# Shaping a nanobody against a transmembrane efflux protein

The target is a transmembrane efflux protein from Actinomycetes, or possibly one domain of it: MLRGTVRARGGRPVEDARVTLLDAAGNVVDSLTTEADGSFRFVDLSSGEYTVIAAGYPPVATVLQVAGGGRTERDLLLGHED

The binder starts as this nanobody: QVQLVESGGGLVQAEGSLRLSCLVSGDVTNIYLMGWYRQAPGKQREFVARIIIDGLIKYADSVRGRFTISKDNSKKTLYLQMGSLQPEDTAVYYCRLLTEIDYWGQGTQVTVSS

The predicted pose of the binder on its target:
């Protein structure tokens, strides 16, 4: 499982932010929008390298490794102020 | 309307080089990924190289060290410099631009003769 929170530069959670998950080859594995508390969760992931992208102007991305069956937590900071 | 137009494909001898170009026409924002993929006859399309936001680059193992992906934002063009080409590199090469919408070009044929 990969989960985290999308936050603006001031640290406030961002509701309804689009989060897109890519595998190592750039395939879209899943896409969703954050909950009211800014949280997102992707489940049933194979182990491997993934890229998490939060939409924005500009969008923000991070690359991370997911262990099979483990939890990975990542906060995303949008590229502009609240 | 966004369109991707590939060019630069053709026939080349083994050990030769080609440079593919992909011109992005139209206005596009929120680019997540720009990449190159290829499909040989009778095979599944496979990943070749991509650039994520902020310039993070990855290559497929089969092309690492021989191919170079780059972009020129002022020309709205994605490039693939292909060196040390081998017959197994023969395929249709596709440009991809991922935003909220997943755009693909029509493909350009690369044929490497032995």
């Amino acid at each position: 499982m990969l989960r985290g929170t999308v936050r603006a530069r001031g640290g406030r959670p961002v509701e309804d932010a689009r989060v897109t998950l890519l595998d190592a080859a750039g395939n879209v594995v899943d896409s969703l929008t954050t909950e009211a508390d800014g949280s997102f969760r992707f489940v049933d992931l194979s182990s491997g390298e993934y890229t998490v992208i939060a939409a924005g102007y500009p969008p923000v991305a991070t690359v991370l490794q997911v262990a099979g069956g483990g939890r990975t937590e990542r906060d995303l900071l949008l590229g502009h102020e609240d | 309307q966004v369109q991707l137009v590939e060019s630069g494909g053709g026939l080349v001898q083994a050990e030769g080089s080609l440079r593919l170009s992909c011109l992005v026409s139209g206005d596009v924002t929120n680019i997540y990924l720009m990449g190159w993929y290829r499909q040989a006859p009778g095979k599944q399309r496979e990943f070749v190289a991509r650039i994520i936001i902020d310039g993070l680059i990855k290559y497929a193992d089969s092309v690492r060290g021989r191919f170079t992906i780059s972009k020129d934002n002022s020309k709205k063009t994605l490039y693939l410099q292909m060196g040390s080409l081998q017959p197994e590199d023969t395929a249709v090469y596709y440009c991809r631009l991922l935003t909220e919408i997943d755009y693909w070009g029509q493909g350009t044929q690369v044929t490497v003769s032995s």

Residues are numbered sequentially along each chain, without an antibody numbering scheme. Every structure and binding effect described here is a computational prediction, not a measurement.

The site spans target strands carrying Leu22, Glu49, Thr51, Ile53 and Ala61, along with loops at Ala24 to Val28 and Ala55 to Pro59.

In the binder's CDR1 loop, Asn30 rests against target Tyr57, and Tyr32 against target Ile53 and Pro59. In CDR2, Ile52 meets target Thr51, the binder's own Ile53 covers target Pro59, Val60 and Ala61, and Lys58 touches target Ala24 while forming a salt bridge with Glu49. Framework residues Tyr37 and Phe47 engage target Ala25. In CDR3, Arg96 hydrogen-bonds to the backbone of target Gly26, and Leu98 sits against target Leu22 and Val28.

Each round mutates the running best, initially this starting design. Mutations always name binder residues.

## Round 1: Ile53Gln and Glu100Trp

If we introduce Ile53Gln and Glu100Trp, should we expect the binder to improve? No, expect a steep decline, so neither is kept.

Glutamine puts a polar amide where isoleucine covers nonpolar target Pro59, Val60 and Ala61. Tryptophan adds bulk in CDR3, where glutamate only grazes target Arg18 and Ala55. No reliable bound structure emerges, and either mutation could be responsible.

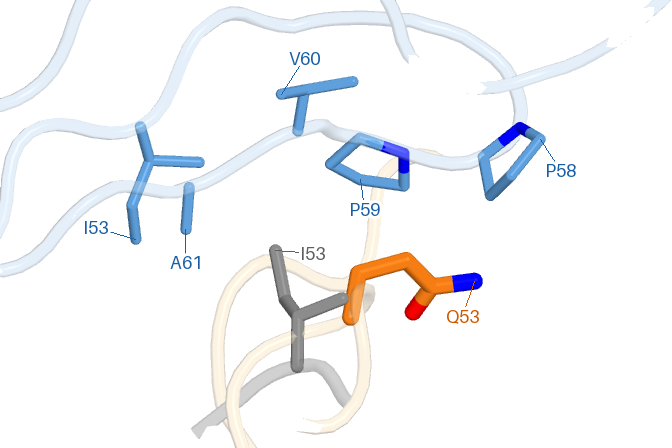
Ile53Gln beside target Ile53, Pro58, Pro59, Val60 and Ala61, with the old side chain gray, the new one orange and target residues blue. Only one of the repeated predictions is pictured each time, with dashes for its possible hydrogen bonds; the discussion ignores those that don't recur across predictions.

## Round 2: Tyr32Trp

What is your best estimate: does Tyr32Trp strengthen, weaken or preserve binding? It roughly preserves it, by this prediction, and the running best keeps tyrosine.

The larger ring retains target Ile53 and Pro59 and reaches Thr20, while binder Leu98 loses its contact with target Val28. The gain and loss may offset each other.

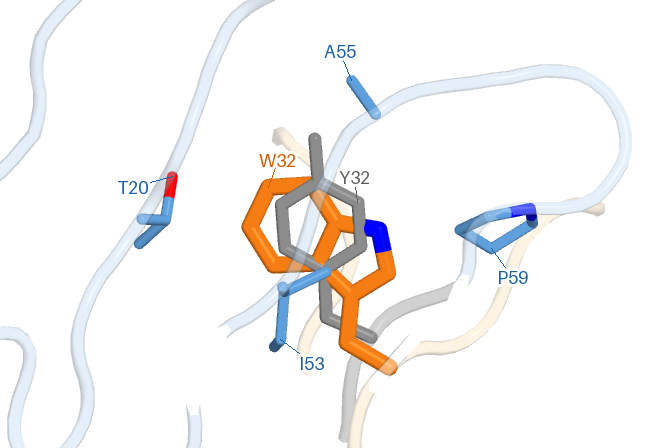
Tyr32Trp with target Thr20, Ile53, Ala55 and Pro59.

## Round 3: Leu98Phe

Should the Leu98Phe variant bind worse than the running best? Yes, it is predicted to be far worse, so leucine stays.

Leucine fits against target Leu22 and Val28, whereas the variant cannot be placed with confidence. Phenylalanine is also hydrophobic, which suggests that its larger, rigid ring is the difficulty.

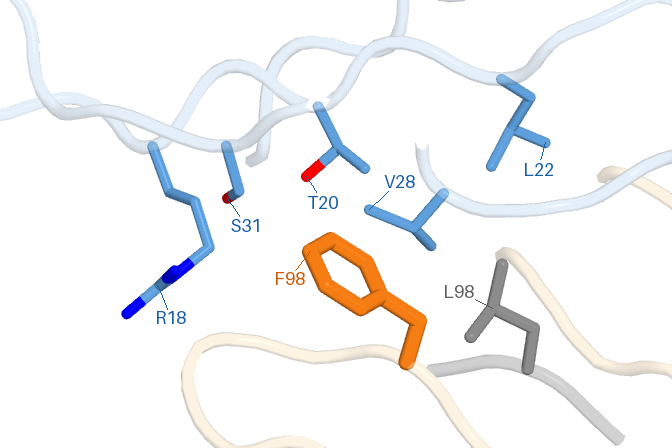
Leu98Phe with target Arg18, Thr20, Leu22, Val28 and Ser31.

## Round 4: Tyr32Leu

Should we expect an improvement from Tyr32Leu? No, expect a large decline, and the mutation is dropped.

Without the ring against target Ile53 and Pro59, no convincing complex forms. Since tryptophan is tolerated, this surface seems to suit a broad aromatic face that leucine cannot supply.

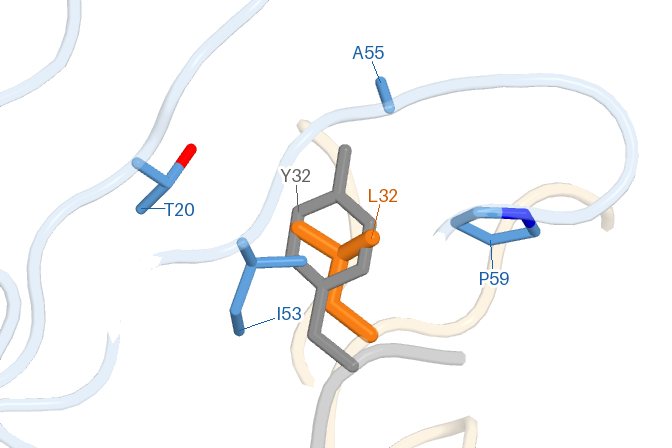
Tyr32Leu near target Thr20, Ile53, Ala55 and Pro59.

## Round 5: Asn30Phe and Ile53Glu

Would you estimate that Asn30Phe with Ile53Glu strengthens, weakens or preserves binding? The pair greatly weakens predicted binding and is discarded.

A ring replaces the small amide beside target Tyr57, and a charge arrives at target Pro59, Val60 and Ala61. The binder's placement becomes uncertain. Burying a carboxylate on a nonpolar patch is generally costly, but the ring may contribute too.

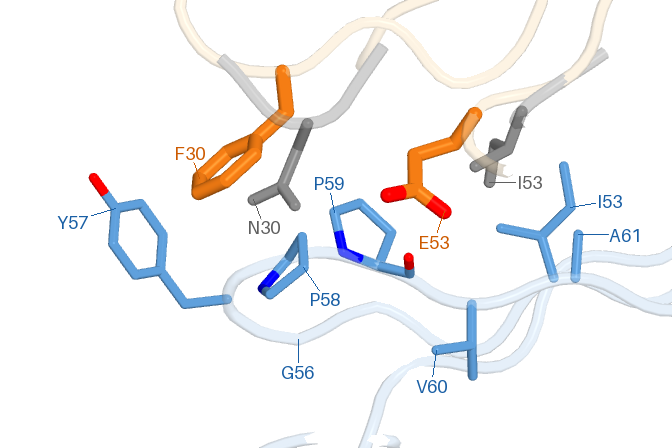
Asn30Phe and Ile53Glu with target Ile53 and Gly56 through Ala61.

## Round 6: Tyr32Phe and Ile52Ser

Is a variant with Tyr32Phe and Ile52Ser likely to bind worse than the running best? Yes, far worse in the prediction, so neither carries forward.

One mutation removes the hydroxyl from the ring facing target Ile53 and Pro59. The other swaps the hydrophobic side chain against target Thr51 for a small polar one. No dependable structure is available to show which loss matters more.

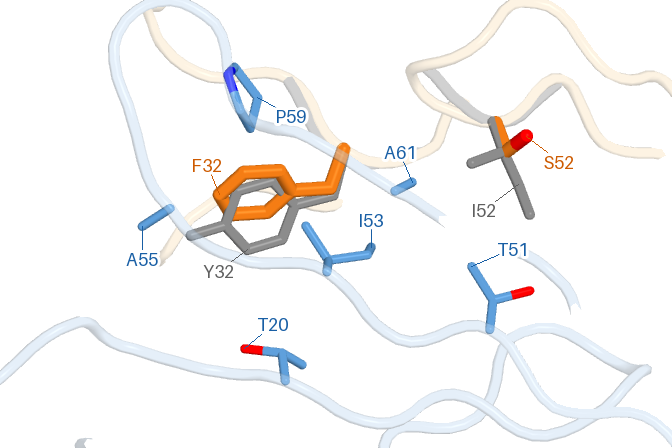
Tyr32Phe and Ile52Ser laid onto the earlier design's pose, with target Thr20, Thr51, Ile53, Ala55, Pro59 and Ala61.

## Round 7: Asn30Tyr and Arg50Lys

If we make Asn30Tyr and Arg50Lys, should the binder improve? No, expect a sharp decline, leaving the running best unchanged.

Binder Asn30 lies against target Tyr57, and Arg50 in CDR2 just brushes target Ala24. The variant finds no clear docking position. A ring at position 30 may crowd the target loop, although both rings tried there come with another mutation.

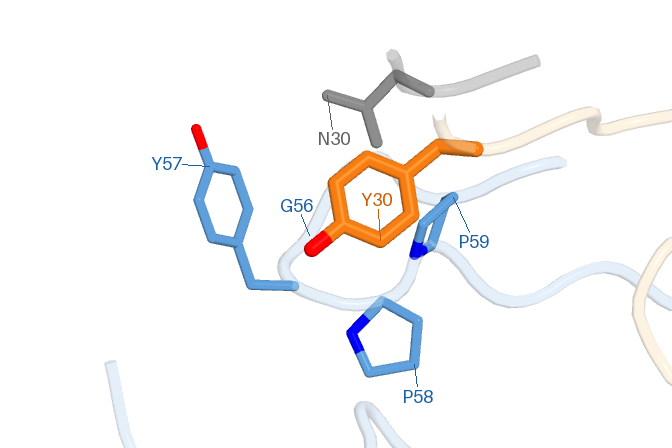
Asn30Tyr with target Gly56, Tyr57, Pro58 and Pro59.

## Round 8: Tyr32Phe

Does Tyr32Phe alone strengthen, weaken or preserve binding? It weakens it, by this computed estimate, and tyrosine remains.

Phenylalanine keeps target Ile53 and Pro59 and adds Ala55, so the contacts do not explain the decline. A polar group on the ring, which tyrosine and tryptophan share, may help. The loss is milder than in round 6, suggesting that Ile52Ser adds harm there.

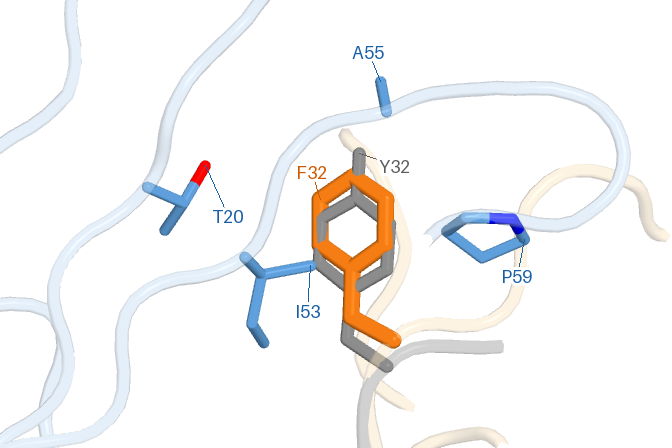
Tyr32Phe beside target Thr20, Ile53, Ala55 and Pro59.

## Round 9: Tyr32Lys and Ile53Gly

Should Tyr32Lys with Ile53Gly bind worse than the running best? Yes, modelled binding is much worse, and both are dropped.

The original side chains both touch target Pro59. Trading one for a flexible charged chain and removing the other plausibly strips the cover from this nonpolar patch, and no trustworthy complex results.

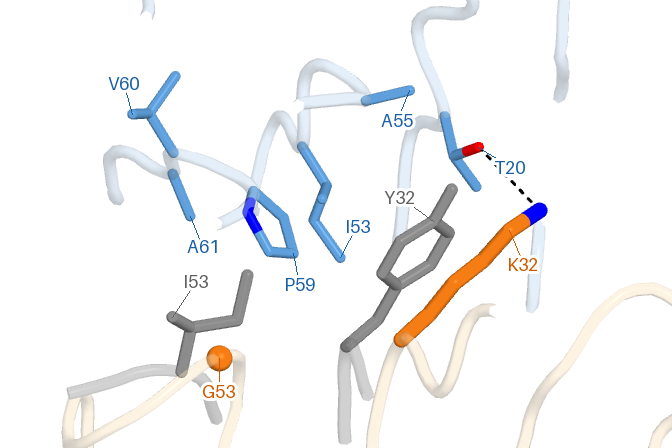
Tyr32Lys and Ile53Gly with target Thr20, Ile53, Ala55 and Pro59 through Ala61.

## Round 10: Thr29Asp and Arg96Lys

Would introducing Thr29Asp and Arg96Lys improve the binder? No, expect a large decline, so the pair is set aside.

Binder Thr29 in CDR1 only skims target Tyr57, while Arg96 bonds to the backbone of target Gly26. The variant has no well-defined placement. Lysine keeps the charge but may lack arginine's reach and bonding geometry, though the new aspartate could also be responsible.

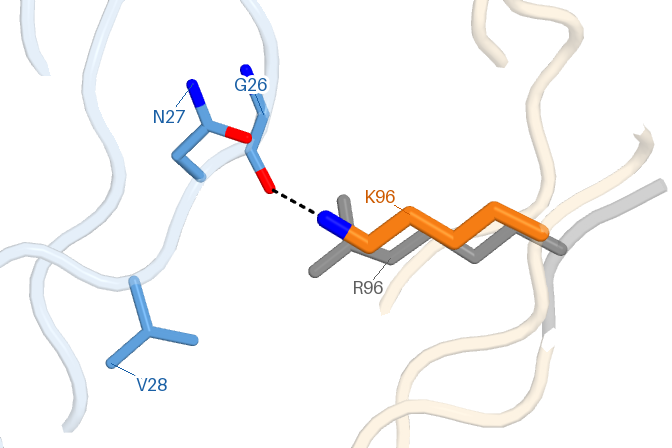
Arg96Lys with target Gly26, Asn27 and Val28.

## Round 11: Leu33Val and Leu56Tyr

What would you estimate for Leu33Val with Leu56Tyr: stronger, weaker or unchanged binding? Much weaker, by this prediction, so both leucines stay.

Binder Leu33 in CDR1 lightly touches target Leu22 and Gly26, and Leu56 in CDR2 hardly reaches target Val63. Such slight contacts do not explain why the variant lacks a reliable bound structure.

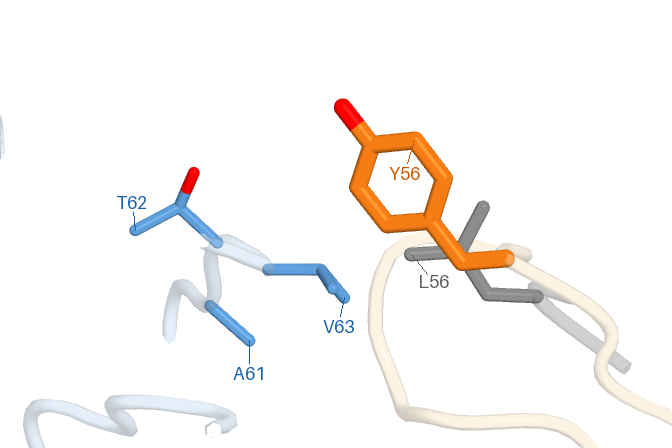
Leu56Tyr with target Ala61, Thr62 and Val63.

## Round 12: Tyr32Asn

Should the Tyr32Asn variant bind worse than the running best? Yes, it is expected to be far worse and is not kept.

Asparagine can hydrogen-bond but offers little surface to target Ile53 and Pro59, and the complex becomes uncertain. Polarity without a ring appears insufficient here.

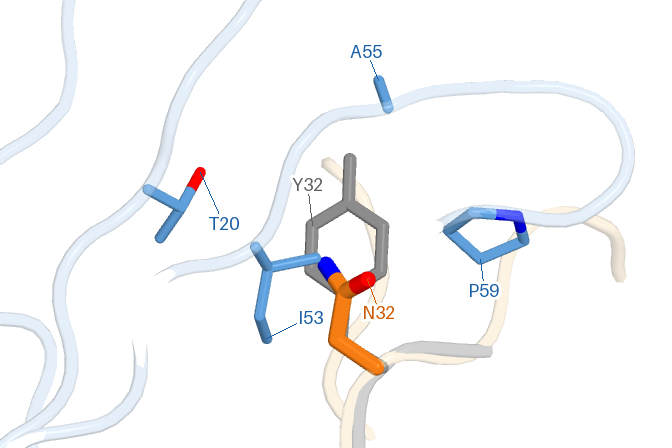
Tyr32Asn laid onto the earlier design's pose, with target Thr20, Ile53, Ala55 and Pro59.

## Round 13: Arg50Lys and Arg96Ser

If we introduce Arg50Lys and Arg96Ser, should we expect a gain? No, expect a severe decline, so both arginines remain.

Serine is probably too short to reach the backbone of target Gly26, and no convincing arrangement emerges. Yet Arg50Lys, beside target Ala24, also features in the loss in round 7, so the cause stays open.

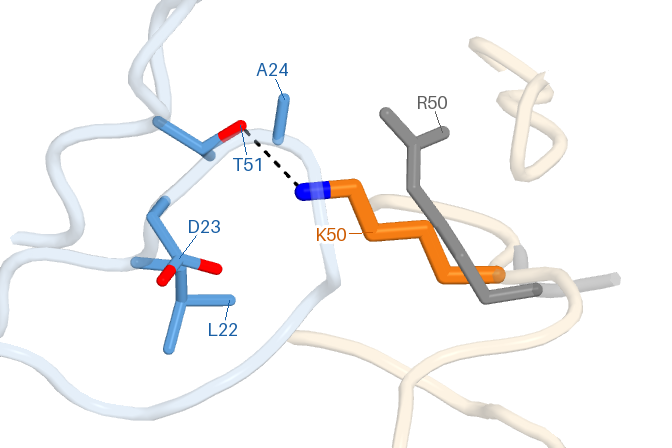
Arg50Lys with target Leu22, Asp23, Ala24 and Thr51.

## Round 14: Leu56Ser and Leu98Glu

Do Leu56Ser and Leu98Glu together strengthen, weaken or preserve binding? They weaken it greatly, as computed, and are discarded.

Serine shortens a side chain that only grazes target Val63, while glutamate brings charge to hydrophobic target Leu22 and Val28. The variant cannot be reliably positioned. The charge seems the likelier cause, but it is not tested alone.

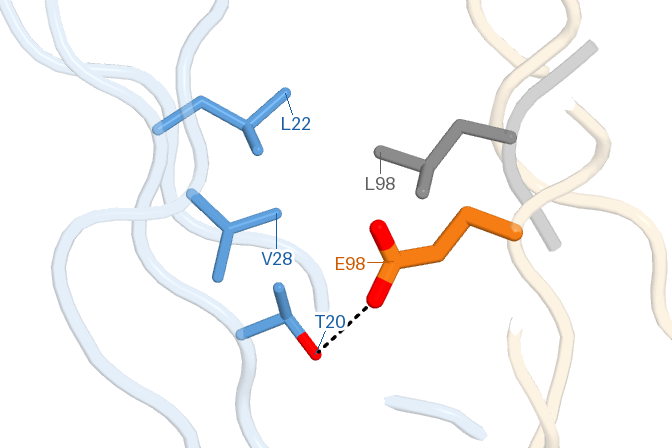
Leu98Glu with target Thr20, Leu22 and Val28.

## Round 15: Thr29Ile and Asn30Gly

Should Thr29Ile with Asn30Gly bind worse than the running best? No, it is predicted to bind better and becomes the new running best.

Binder Ile29 now rests against target Tyr57, which threonine only skims. Gly30 gives up asparagine's packing on that ring and lightly touches target Gly56, Tyr57 and Pro59. The contact thus passes to a hydrophobic neighbor well suited to an aromatic face. Glycine may also give the loop room to adjust, but neither mutation can take sole credit.

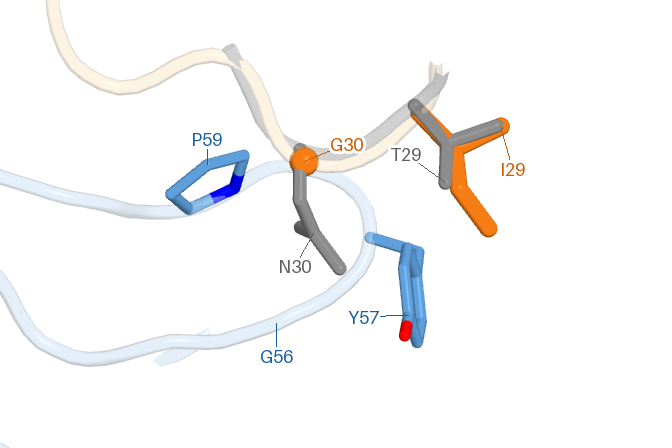
Thr29Ile and Asn30Gly with target Gly56, Tyr57 and Pro59.

## Round 16: Ile53Val

If we add Ile53Val, should we expect the binder to improve? Yes, improvement is expected, and Val53 joins Ile29 and Gly30 in the running best.

Valine keeps target Pro59 and Ala61 but releases Val60, while binder Tyr32 gains a contact with target Ala55. Losing one carbon while staying branched and nonpolar may let the neighboring loop settle closer.

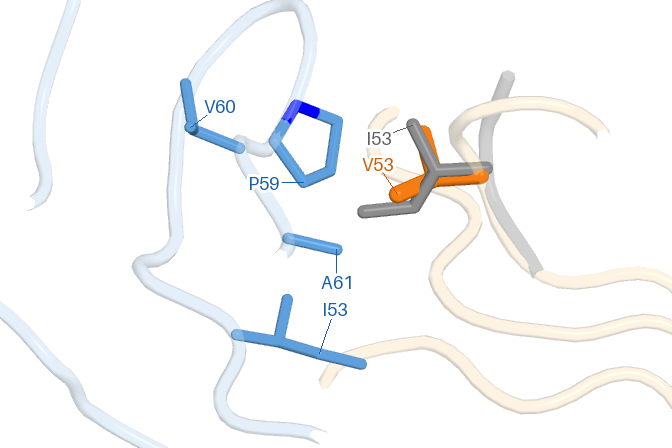
Binder Ile53Val with target Ile53, Pro59, Val60 and Ala61.

## Round 17: Leu98Tyr and Glu100Tyr

What is your estimate for Leu98Tyr with Glu100Tyr: is binding strengthened, weakened or preserved? It is greatly weakened in the prediction, and neither is kept.

Rings replace the leucine against target Leu22 and Val28 and the glutamate near target Arg18 and Ala55, leaving no credible complex. This fits the poor tolerance for a ring at position 98 in round 3, though Glu100Tyr may contribute.

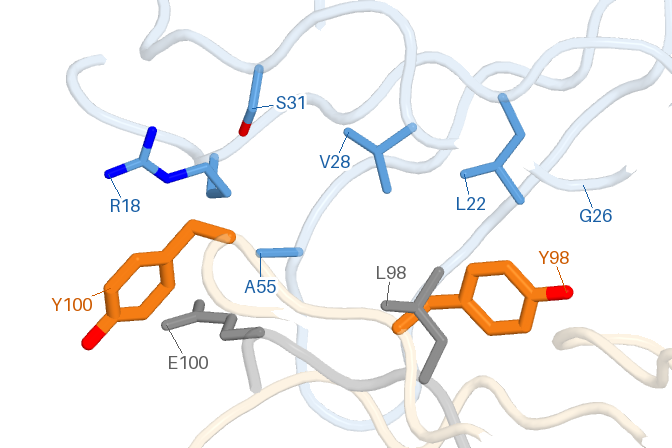
Leu98Tyr and Glu100Tyr with target Arg18, Leu22, Gly26, Val28, Ser31 and Ala55.

## Round 18: Ile29Leu and Val53Ile

Should Ile29Leu with Val53Ile bind worse than the running best? Yes, predicted binding is worse, so Ile29 and Val53 stay.

Leucine still meets target Tyr57, and isoleucine regains target Val60, so lost contacts do not explain the result. Undoing round 16 probably accounts for some of the decline, while the effect of Ile29Leu remains unknown.

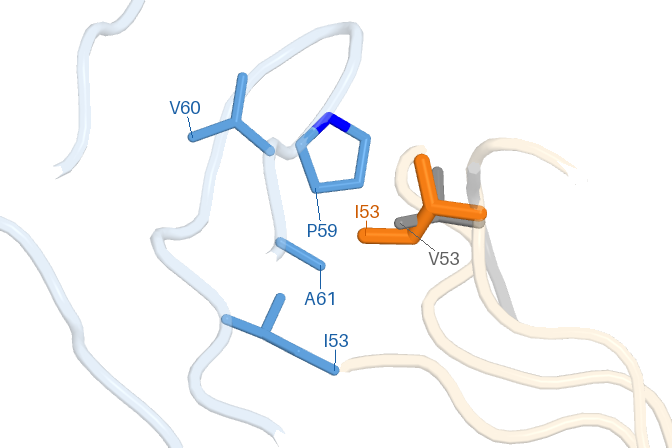
Binder Val53Ile with target Ile53, Pro59, Val60 and Ala61.

## What this target wants from a binder

The overall best comes from round 16 and carries Thr29Ile, Asn30Gly and Ile53Val: QVQLVESGGGLVQAEGSLRLSCLVSGDVIGIYLMGWYRQAPGKQREFVARIIVDGLIKYADSVRGRFTISKDNSKKTLYLQMGSLQPEDTAVYYCRLLTEIDYWGQGTQVTVSS

It is predicted to bind far better than the starting design, with moderate confidence in the modelled interface.

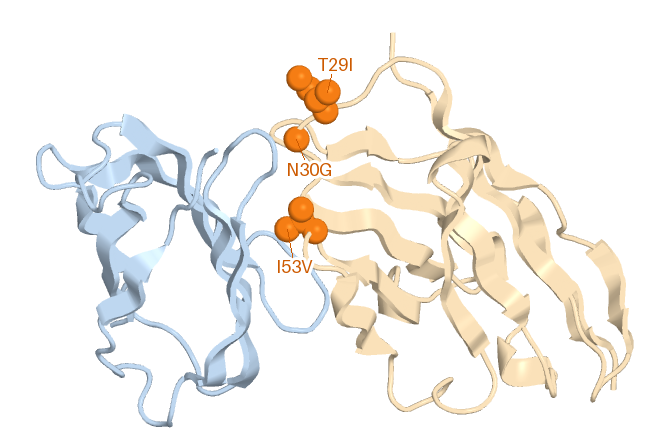
The whole final complex, with the target pale blue, the binder pale orange and side chains that differ from the start as orange spheres.

The predictions favor closely fitted nonpolar contacts. Binder Ile29, paired with Gly30, covers target Tyr57. Position 32 suits an aromatic ring bearing a polar group, with tyrosine finally spanning target Thr20, Ile53, Ala55 and Pro59. Compact valine is preferred at binder position 53, against target Pro59 and Ala61, and leucine at 98, against target Leu22 and Val28.

The favored design also keeps hydrogen bonds from binder Tyr37 and Arg96 to the target backbone at Ala25 and Gly26, respectively. Binder Phe47 rests on target Ala25, and binder Lys58 touches target Ala24 and pairs with Glu49. Of these binder residues only Arg96 is varied, and never alone.

The predictions disfavor leucine, asparagine and, less severely, phenylalanine at binder position 32, as well as a ring at 98. Paired mutations suggest, less firmly, avoiding rings at 30, serine at 52, polar residues or glycine at 53, shorter side chains at 96 and a negative charge at 98.